# Nanobody designs against a Lactococcus NAD(P)H-binding protein

The target, an NAD(P)H-binding protein from Lactococcus (possibly one domain of it): MKIFIVGSTGRVGKSLLKSLSTTDYQIYAGARKVEQVPQYNNVKAVHFDVDWTPEEMAKQLHGIDAIINVSGSGGKSLLKVDLYGAVKLMQAAEKAEVKRFILLSTIFLFNQKNGLVPALMH

The starting nanobody, numbered sequentially along its chain: QVQLVESGGGSVQAGGSLRLSCAASGYTSSILFMAWFRQAPGKGDERVAVIETGDGYTNYADSVKGRFTISQDNAKNTVYLQMNSLKPEDTALYYCASLSLEDLFNNALNWGQGTQVTVSS

Here is the predicted structure of the unmutated complex.
Amino acid sequence: MKIFIVGSTGRVGKSLLKSLSTTDYQIYAGARKVEQVPQYNNVKAVHFDVDWTPEEMAKQLHGIDAIINVSGSGGKSLLKVDLYGAVKLMQAAEKAEVKRFILLSTIFLFNQKNGLVPALMH
Amino acid sequence: QVQLVESGGGSVQAGGSLRLSCAASGYTSSILFMAWFRQAPGKGDERVAVIETGDGYTNYADSVKGRFTISQDNAKNTVYLQMNSLKPEDTALYYCASLSLEDLFNNALNWGQGTQVTVSS
């Protein structure tokens, strides 16, 4: 399984890469400065810029099974979402036919317990 | 099967303190984040606090900054929410959430059942 990380050099990105380093996944760590990506056996640093156009980003995303986006949230707060950057990256993922797109900040923003009493969720 | 069990809720007078606990078990991959949420009557879910279990980085909702502290005991896979200077507005069902590496790929949180906190004037 090939996983592309956006935001690899931020606080959250580095923590995520460390956790992924113990898996059998092939990790592509997107960064503006690839030399800043932590080195692990299953992690390949890839030049990538969130300010690129969706077409430019898509060139680096062909053959990727899942994108995990932690950019725009890693330096400040998981409670904050960069919707403009997220939409651009989703457009790039669509162009590259990537089937899984995970935006870390929205997991905490839009995942809700069932609106029913919490006991019904167990 | 992942289970999250909250405890420590109860009733307290305004200005008082409570400490909530959340014990996590049954996960098969690294837990990346743990969080506290609350749901007050007539309101949607509010993310109260988040901790990155790997490096200990924490983040808080503006409404609780300076009053609430999230912390962890990695040896016990447990997180805590220390709630000081409690206000009636803090009255809510408080529940714990976790995000493991597997959960990340499923784009979903694991949820506890919740513990009630009631703050009287």
């Amino acid at each position: 399984m090939k996983i592309f990380i956006v935001g690899s050099t931020g606080r959250v990105g580095k923590s995520l890469l460390k956790s992924l380093s113990t898996t059998d996944y092939q990790i592509y760590a997107g960064a503006r400065k690839v030399e800043q990506v932590p080195q692990y056996n299953n992690v390949k640093a890839v030049h990538f810029d969130v300010d690129w156009t969706p077409e430019e980003m898509a060139k680096q995303l062909h053959g990727i099974d899942a994108i995990i986006n932690v950019s725009g949230s890693g330096g400040k707060s998981l409670l904050k979402v960069d919707l403009y950057g997220a939409v651009k990256l989703m457009q790039a993922a669509e162009k590259a036919e990537v089937k899984r797109f995970i935006l870390l900040s929205t997991i905490f923003l839009f995942n809700q317990k069932n609106g029913l009493v919490p006991a019904l969720m167990h | 099967q992942v289970q999250l069990v909250e405890s420590g809720g109860g009733s307290v007078q305004a200005g008082g303190s409570l400490r909530l606990s959340c014990a996590a078990s049954g996960y098969t991959s690294s837990i990346l984040f743990m969080a506290w949420f609350r749901q007050a009557p007539g309101k949607g879910d509010e993310r109260v606090a988040v901790i990155e279990t790997g490096d200990g980085y924490t983040n808080y909702a503006d409404s609780v900054k300076g009053r609430f502290t999230i912390s962890q005991d990695n040896a016990k896979n447990t997180v805590y929410l220390q709630m000081n200077s409690l206000k009636p507005e803090d009255t809510a069902l408080y529940y714990c959430a976790s995000l493991s590496l597997e959960d990340l790929f499923n784009n979903a949180l694991n949820w506890g059942q919740g513990t009630q906190v009631t703050v009287s004037s």

All structures and binding effects described here were computed, and none were measured.

## Design 1: Leu32 to Phe

Mutating the binder's Leu32 to Phe in CDR1 was predicted to be neutral. Leucine only grazed the target's Leu16 and Ser19, whereas the larger ring rested against both, and binder Asp55 gained a salt bridge to target Arg11. These additions brought no clear benefit, so the starting design remained the running best.

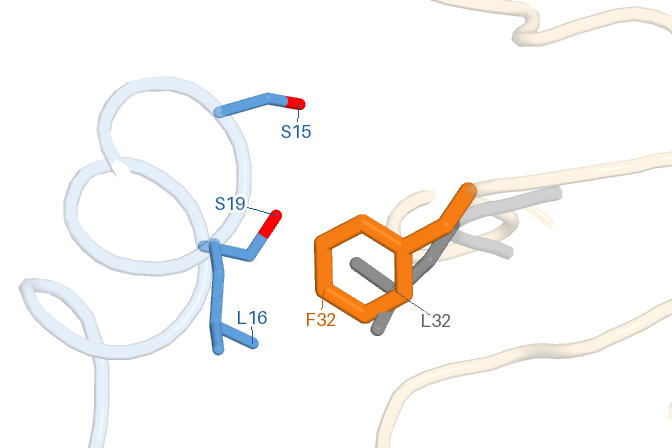
Leu32 to Phe, with the old side chain in gray, the new one in orange, and target Ser15, Leu16 and Ser19 in blue. Each close-up shows one of several predicted models, with close polar atoms joined by dashes; a bond that most other predictions lack is treated as absent in the text.

## Design 2: Leu104 to His

Changing the binder's Leu104 to His in CDR3 decreased predicted affinity. Leucine had lain against Ile68 and Ile102 on the target's strands, and the variant could not be placed reliably. A polar ring was probably a poor match for that hydrocarbon surface, and leucine stayed.

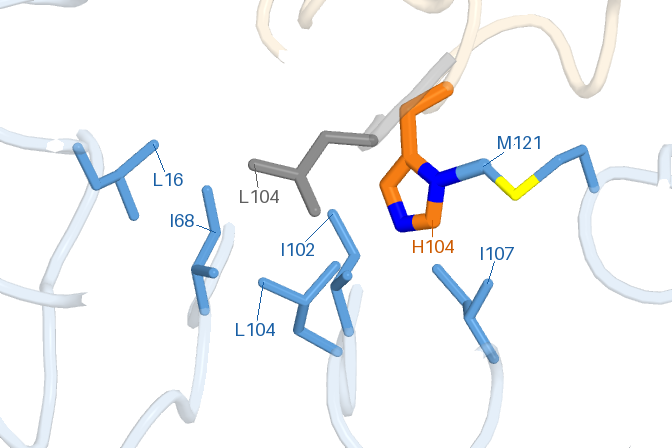
Binder Leu104 to His, with target Leu16, Ile68, Ile102 and Ile107.

## Design 3: Leu109 to Ser

With Leu109 mutated to Ser in CDR3, computed binding went down. Leucine had covered the target's Ile107, Phe108 and Asn111; the serine variant had no dependable binding geometry. A small, polar side chain would likely leave this largely hydrophobic patch exposed. The mutation was dropped.

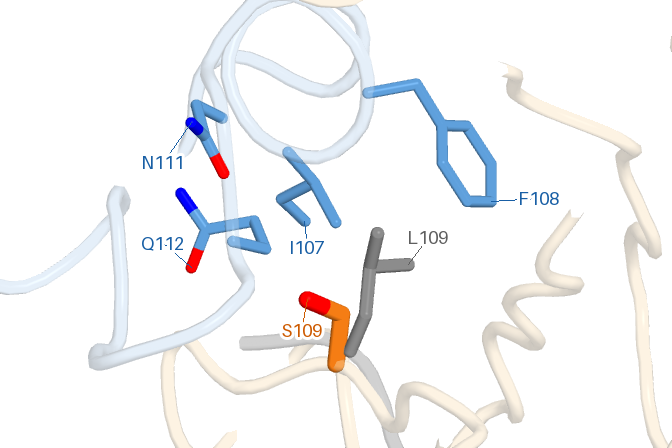
Binder Leu109 to Ser, with target Ile107, Phe108, Asn111 and Gln112.

## Design 4: Gly54 to Asp

Replacing Gly54 with Asp in CDR2 strengthened the modelled interaction. Glycine had no consistent contact with the target. Aspartate sat against target Ser15, hydrogen-bonded to it and formed a salt bridge with Lys18, while binder Asn107 gained contact with target Ile107. The carboxylate appeared well suited to the polar, positively charged side of this helix. This design became the running best.

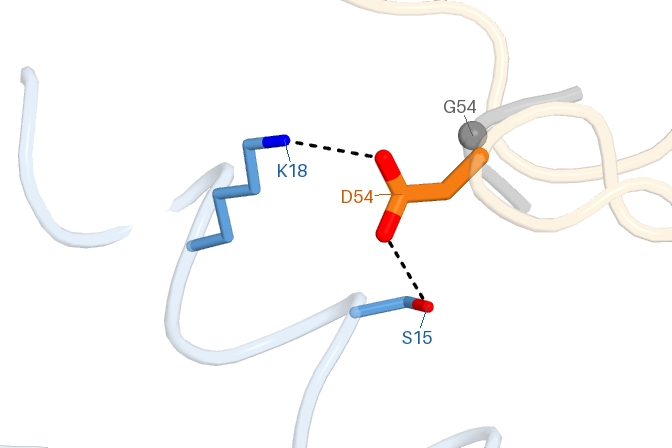
Gly54 to Asp, with target Ser15 and Lys18.

## Design 5: Leu101 to Val

The CDR3 mutation Leu101 to Val underperformed the running best in silico. Leucine reached both Ser19 and Leu20 of the target, but the shorter valine reached only Ser19. Losing the hydrophobic partner seemingly outweighed a new contact between binder Leu32 and target Leu16. Leucine was retained.

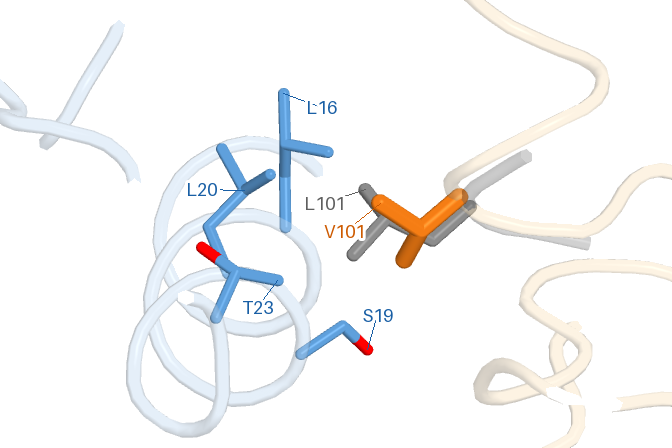
Leu101 to Val, with target Leu16, Ser19, Leu20 and Thr23.

## Design 6: Asp54 to Ser

Mutating Asp54 to Ser in CDR2 was predicted to be deleterious. Serine preserved the hydrogen bond to target Ser15 but gave up the packing there and the salt bridge to Lys18. Binder Val50 and Asn107 also lost contact with target Leu78 and Ile107, respectively. The comparison suggested that aspartate's charge mattered beyond its hydrogen bond, and Asp54 stayed.

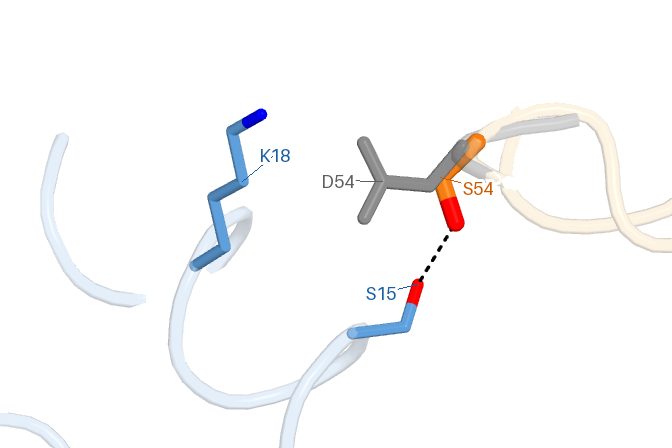
Asp54 to Ser, with target Ser15 and Lys18.

## Design 7: Glu52 to Leu

Predicted affinity increased when Glu52 in CDR2 became Leu. Glutamate had merely skimmed the target's Arg11, Val12, Gly74 and Gly75, with no salt bridge to the arginine. Leucine settled against Arg11 and Ser15, and probably fitted better than an unpaired charge, since arginine also offers a hydrocarbon stem.

Elsewhere, binder Leu32 engaged target Leu16, Phe33 reached target Leu79, and Val50 shifted from target Leu78 to Leu79. Binder Arg47 lost a hydrogen bond to the backbone of target Phe108. The design became the running best, carrying Leu52 and Asp54.

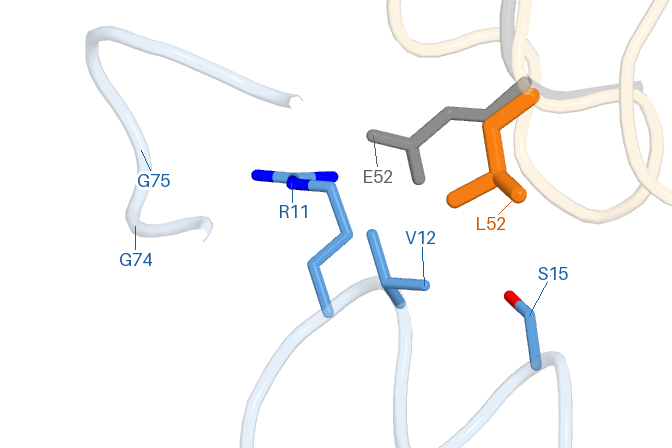
Glu52 to Leu, with target Arg11, Val12, Ser15, Gly74 and Gly75.

## Design 8: Leu104 to Thr

Substituting Thr for the binder's Leu104 sent computed binding sharply down. No reliable complex emerged to show what replaced leucine's contacts with target Ile68 and Ile102. Threonine is shorter and more polar, and together with the histidine result this suggested a need for a sizeable nonpolar side chain. The mutation was discarded.

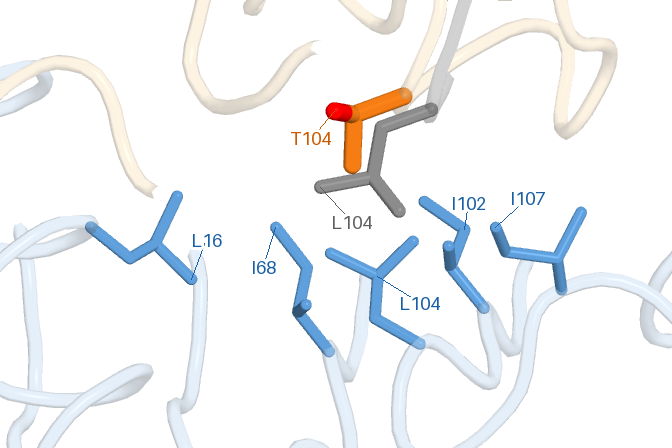
Binder Leu104 to Thr, with target Leu16, Ile68, Ile102 and Ile107.

## Design 9: Leu32 to Ile, Asp54 to Ser, Asn106 to Gln, Ala108 to Pro

Together, Leu32 to Ile, Asp54 to Ser, Asn106 to Gln and Ala108 to Pro greatly weakened the modelled interaction. The binder's placement became uncertain. Previously, Leu32 had touched target Leu16 and Asp54 had engaged Ser15 and Lys18, while Asn106 and Ala108 in CDR3 made only glancing contacts. Ser54 had already been unfavorable alone, and proline may have constrained the loop, but the loss could not be apportioned. None of these mutations was kept.

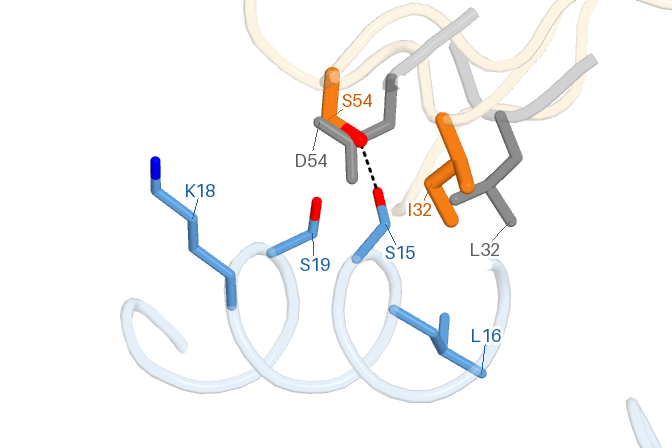
Asp54 to Ser and Leu32 to Ile, with target Ser15, Leu16, Lys18 and Ser19.

## Design 10: Phe33 to Leu, Tyr57 to Thr, Leu99 to Met, Leu101 to Tyr

The combination of Phe33 to Leu, Tyr57 to Thr, Leu99 to Met and Leu101 to Tyr was predicted to be strongly deleterious. Phe33 in CDR1 had nestled among the target's Val12, Leu78, Leu79, Leu104 and Phe108. Tyr57 had met target Arg11 and Leu78, Leu99 had met Phe108, and Leu101 had met Ser19 and Leu20. Reshaping so much packing at once plausibly spoiled the fit, although without a trustworthy structure no single mutation could be blamed. The running best was unchanged.

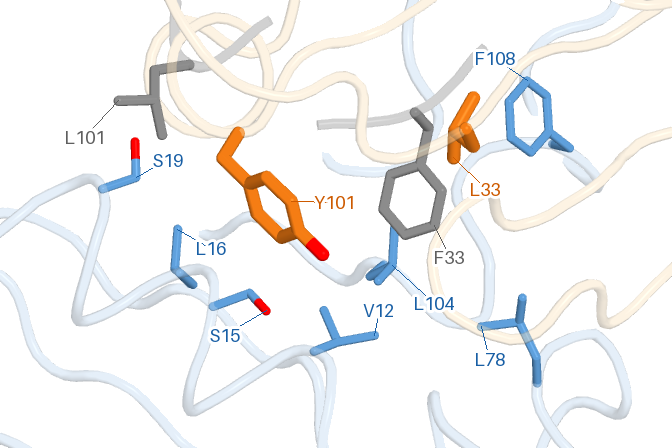
Phe33 to Leu and Leu101 to Tyr, with target Val12, Leu16, Ser19, Leu78, Leu104 and Phe108.

## Design 11: Leu52 to Ser, Asp54 to Asn, Leu104 to Ala, Asn106 to Arg

Predicted affinity decreased steeply with Leu52 to Ser, Asp54 to Asn, Leu104 to Ala and Asn106 to Arg. The bound arrangement was unresolved. The set shrank the leucines facing target Arg11 and Ser15 and target Ile68 and Ile102, and removed the charge paired with Lys18. Asn106 had only brushed target Arg100. Lost packing and charge pairing were plausible causes, though inseparable here, and the set was dropped.

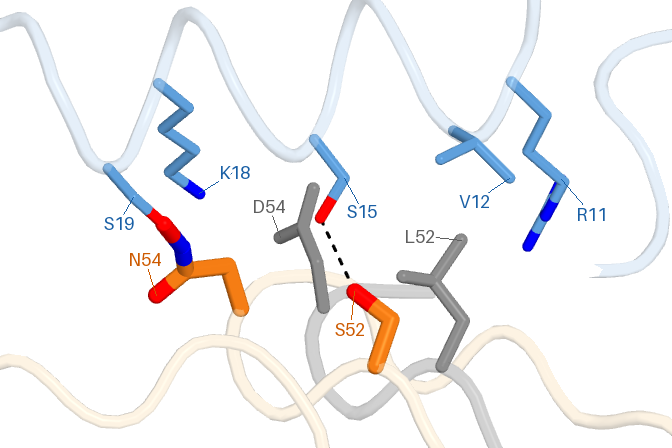
Asp54 to Asn and Leu52 to Ser, with target Arg11, Val12, Ser15 and Lys18.

## Design 12: Ser30 to Lys

When Ser30 in CDR1 became Lys, the design underperformed in silico. Lysine lay against target Ser19, which serine had scarcely reached. Binder Val50 regained target Leu78, and Asn59 hydrogen-bonded to the backbone of target Lys76. However, binder Leu32 lost target Leu16, and both Phe33 and Val50 lost Leu79. That hydrophobic packing may have been worth more than the gains. Ser30 stayed.

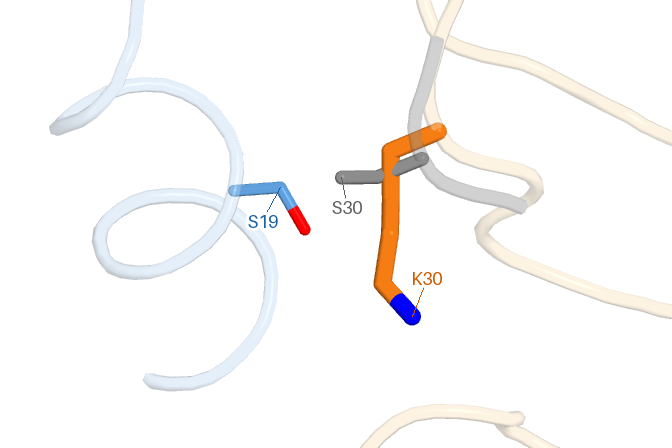
Ser30 to Lys, with target Ser19.

## Design 13: Ala35 to Gly

Mutating Ala35 to Gly in CDR1 left computed binding about level. Alanine's faint contact with target Phe108 disappeared, as did those of binder Phe33 with target Leu79 and binder Phe105 with target Ile102. The methyl group apparently contributed little, but removing it offered no advantage, so the running best stood.

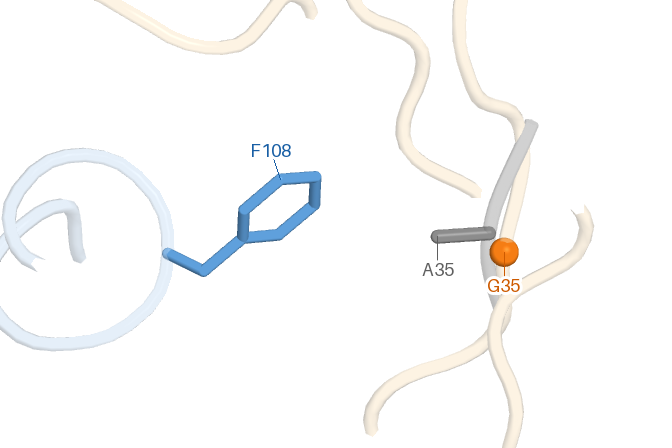
Ala35 to Gly, with target Phe108.

## Design 14: Asn107 to Glu

The CDR3 mutation Asn107 to Glu was predicted to be beneficial. Glutamate preserved asparagine's backbone hydrogen bond to target Asn111, added a salt bridge to Arg100, and lay along the target's Ile102 and Ile107. Its extra length probably let the stem cover nonpolar surface while the tip reached a complementary charge. Glu107 joined Leu52 and Asp54 in the new running best.

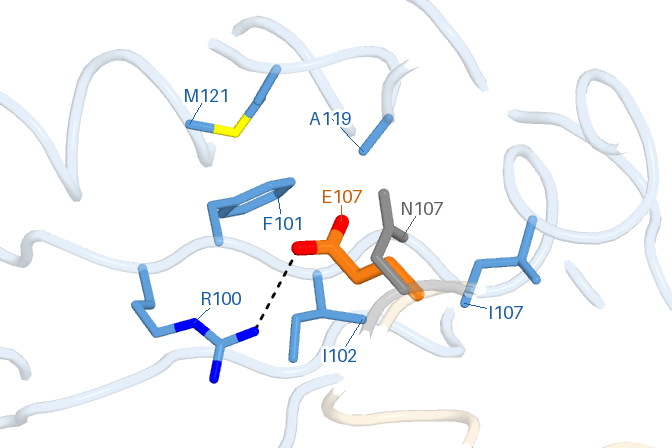
Binder Asn107 to Glu, with target Arg100, Ile102 and Ile107.

## Design 15: Ser30 to Asp, Tyr57 to Leu, Asn59 to Ile, Asn106 to Arg

With Ser30 to Asp, Tyr57 to Leu, Asn59 to Ile and Asn106 to Arg combined, the modelled interaction got stronger. In CDR2, Ile59 spread over the target's Gly75, Leu78 and Leu79, where asparagine had met only Leu78. Leu57 kept tyrosine's contact with target Arg11 but not Leu78. Neither Asp30 nor Arg106 engaged the target consistently.

Binder Arg47 gained target Leu109, Val50 traded target Leu79 for Phe108, and Asp54 lost its packing against Ser15. Binder Lys65 came near target Lys76, a potentially repulsive pairing. Broader hydrophobic coverage was a plausible source of the gain, but no mutation was tested alone. All four entered the running best.

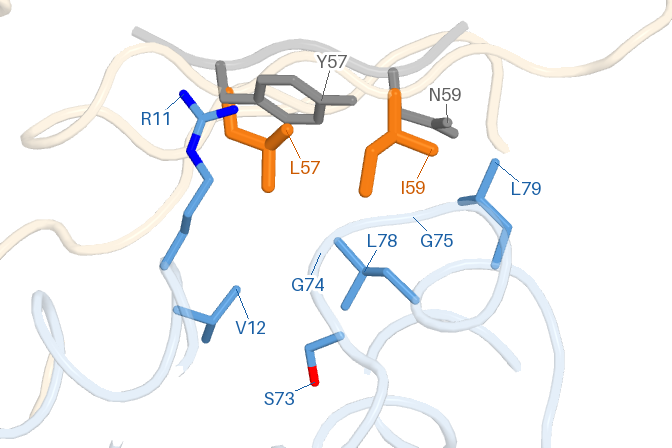
Tyr57 to Leu and Asn59 to Ile, with target Arg11, Gly75, Leu78 and Leu79.

## Design 16: Leu101 to Pro

Computed binding went down when Leu101 in CDR3 became Pro. Proline kept the contact with target Leu20 and added Ser19. Binder Asp30 gained a backbone hydrogen bond to Ser19, Leu32 met Ser15, and Asp54 packed against Lys18. However, Asp54 lost its hydrogen bond to Ser15, and binder Leu104 lost target Leu16 and Ile68. Like valine, proline lacks leucine's reach, and its ring may also have shifted the loop. Leucine was kept.

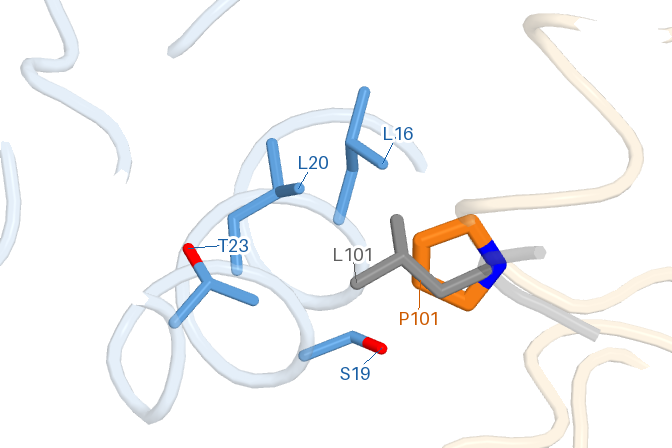
Leu101 to Pro, with target Leu16, Ser19, Leu20 and Thr23.

## Design 17: Phe105 to Pro

Replacing Phe105 with Pro in CDR3 caused a large decrease in predicted affinity. Phenylalanine had been surrounded by the target's Met1, Ile3, Leu20, Tyr25 and Ile68, and its backbone hydrogen-bonded to Arg100. The variant yielded no convincing complex. Proline probably could not fill that hydrophobic site, and it also lacks a backbone NH. The mutation was not adopted.

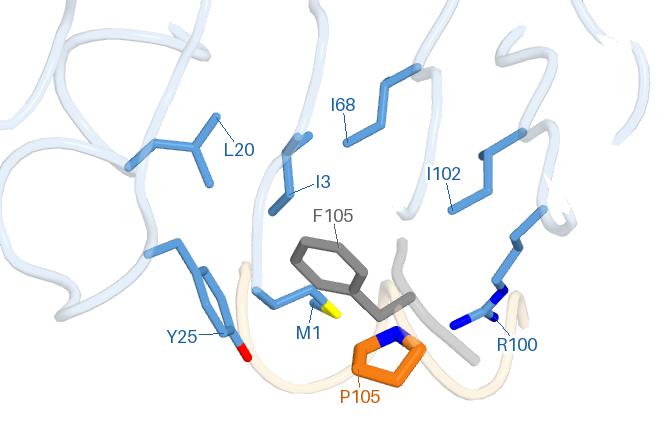
Phe105 to Pro, laid onto the earlier design's pose, with target Met1, Ile3, Leu20, Tyr25, Ile68 and Arg100.

## The overall best and what the target wants

Design 15 was the overall best and far outperformed the start in silico, with a confidently modelled interface. It carried Asp30, Leu52, Asp54, Leu57, Ile59, Arg106 and Glu107.

Its sequence: QVQLVESGGGSVQAGGSLRLSCAASGYTSDILFMAWFRQAPGKGDERVAVILTDDGLTIYADSVKGRFTISQDNAKNTVYLQMNSLKPEDTALYYCASLSLEDLFREALNWGQGTQVTVSS

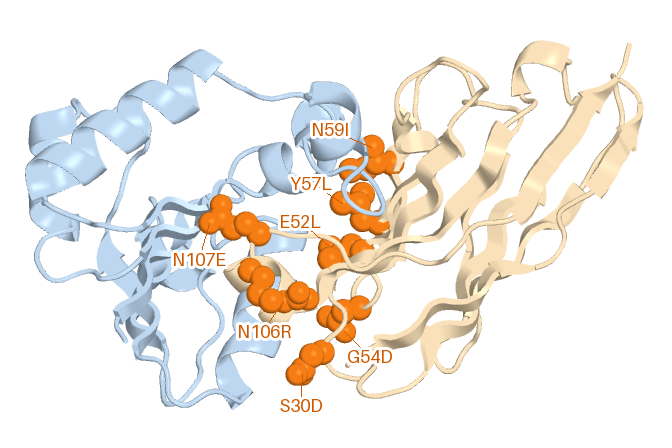
The whole final complex, with the target in pale blue, the binder in pale orange, and side chains differing from the start as orange spheres.

The predictions favored large hydrophobic side chains in CDR3: Leu101 against target Leu20, Leu104 against Ile68 and Ile102, Phe105 in the site around Ile3 and Tyr25, and Leu109 over Ile107 and Phe108. Binder Phe33 and Ile59 covered the hydrophobic surface around target Leu78, though neither was tested alone. Framework residues Asp45, Arg47, Tyr95, Trp111 and Gly112 also made contacts but were never varied.

At binder position 52, the models preferred leucine to an unpaired glutamate. They favored acidic residues where a salt bridge could form, with Asp54 facing target Lys18 and Glu107 facing target Arg100. They argued against lysine at binder position 30, removing the charge at 54, shorter side chains at 101, polar ones at 104 and 109, and proline at 101 or 105.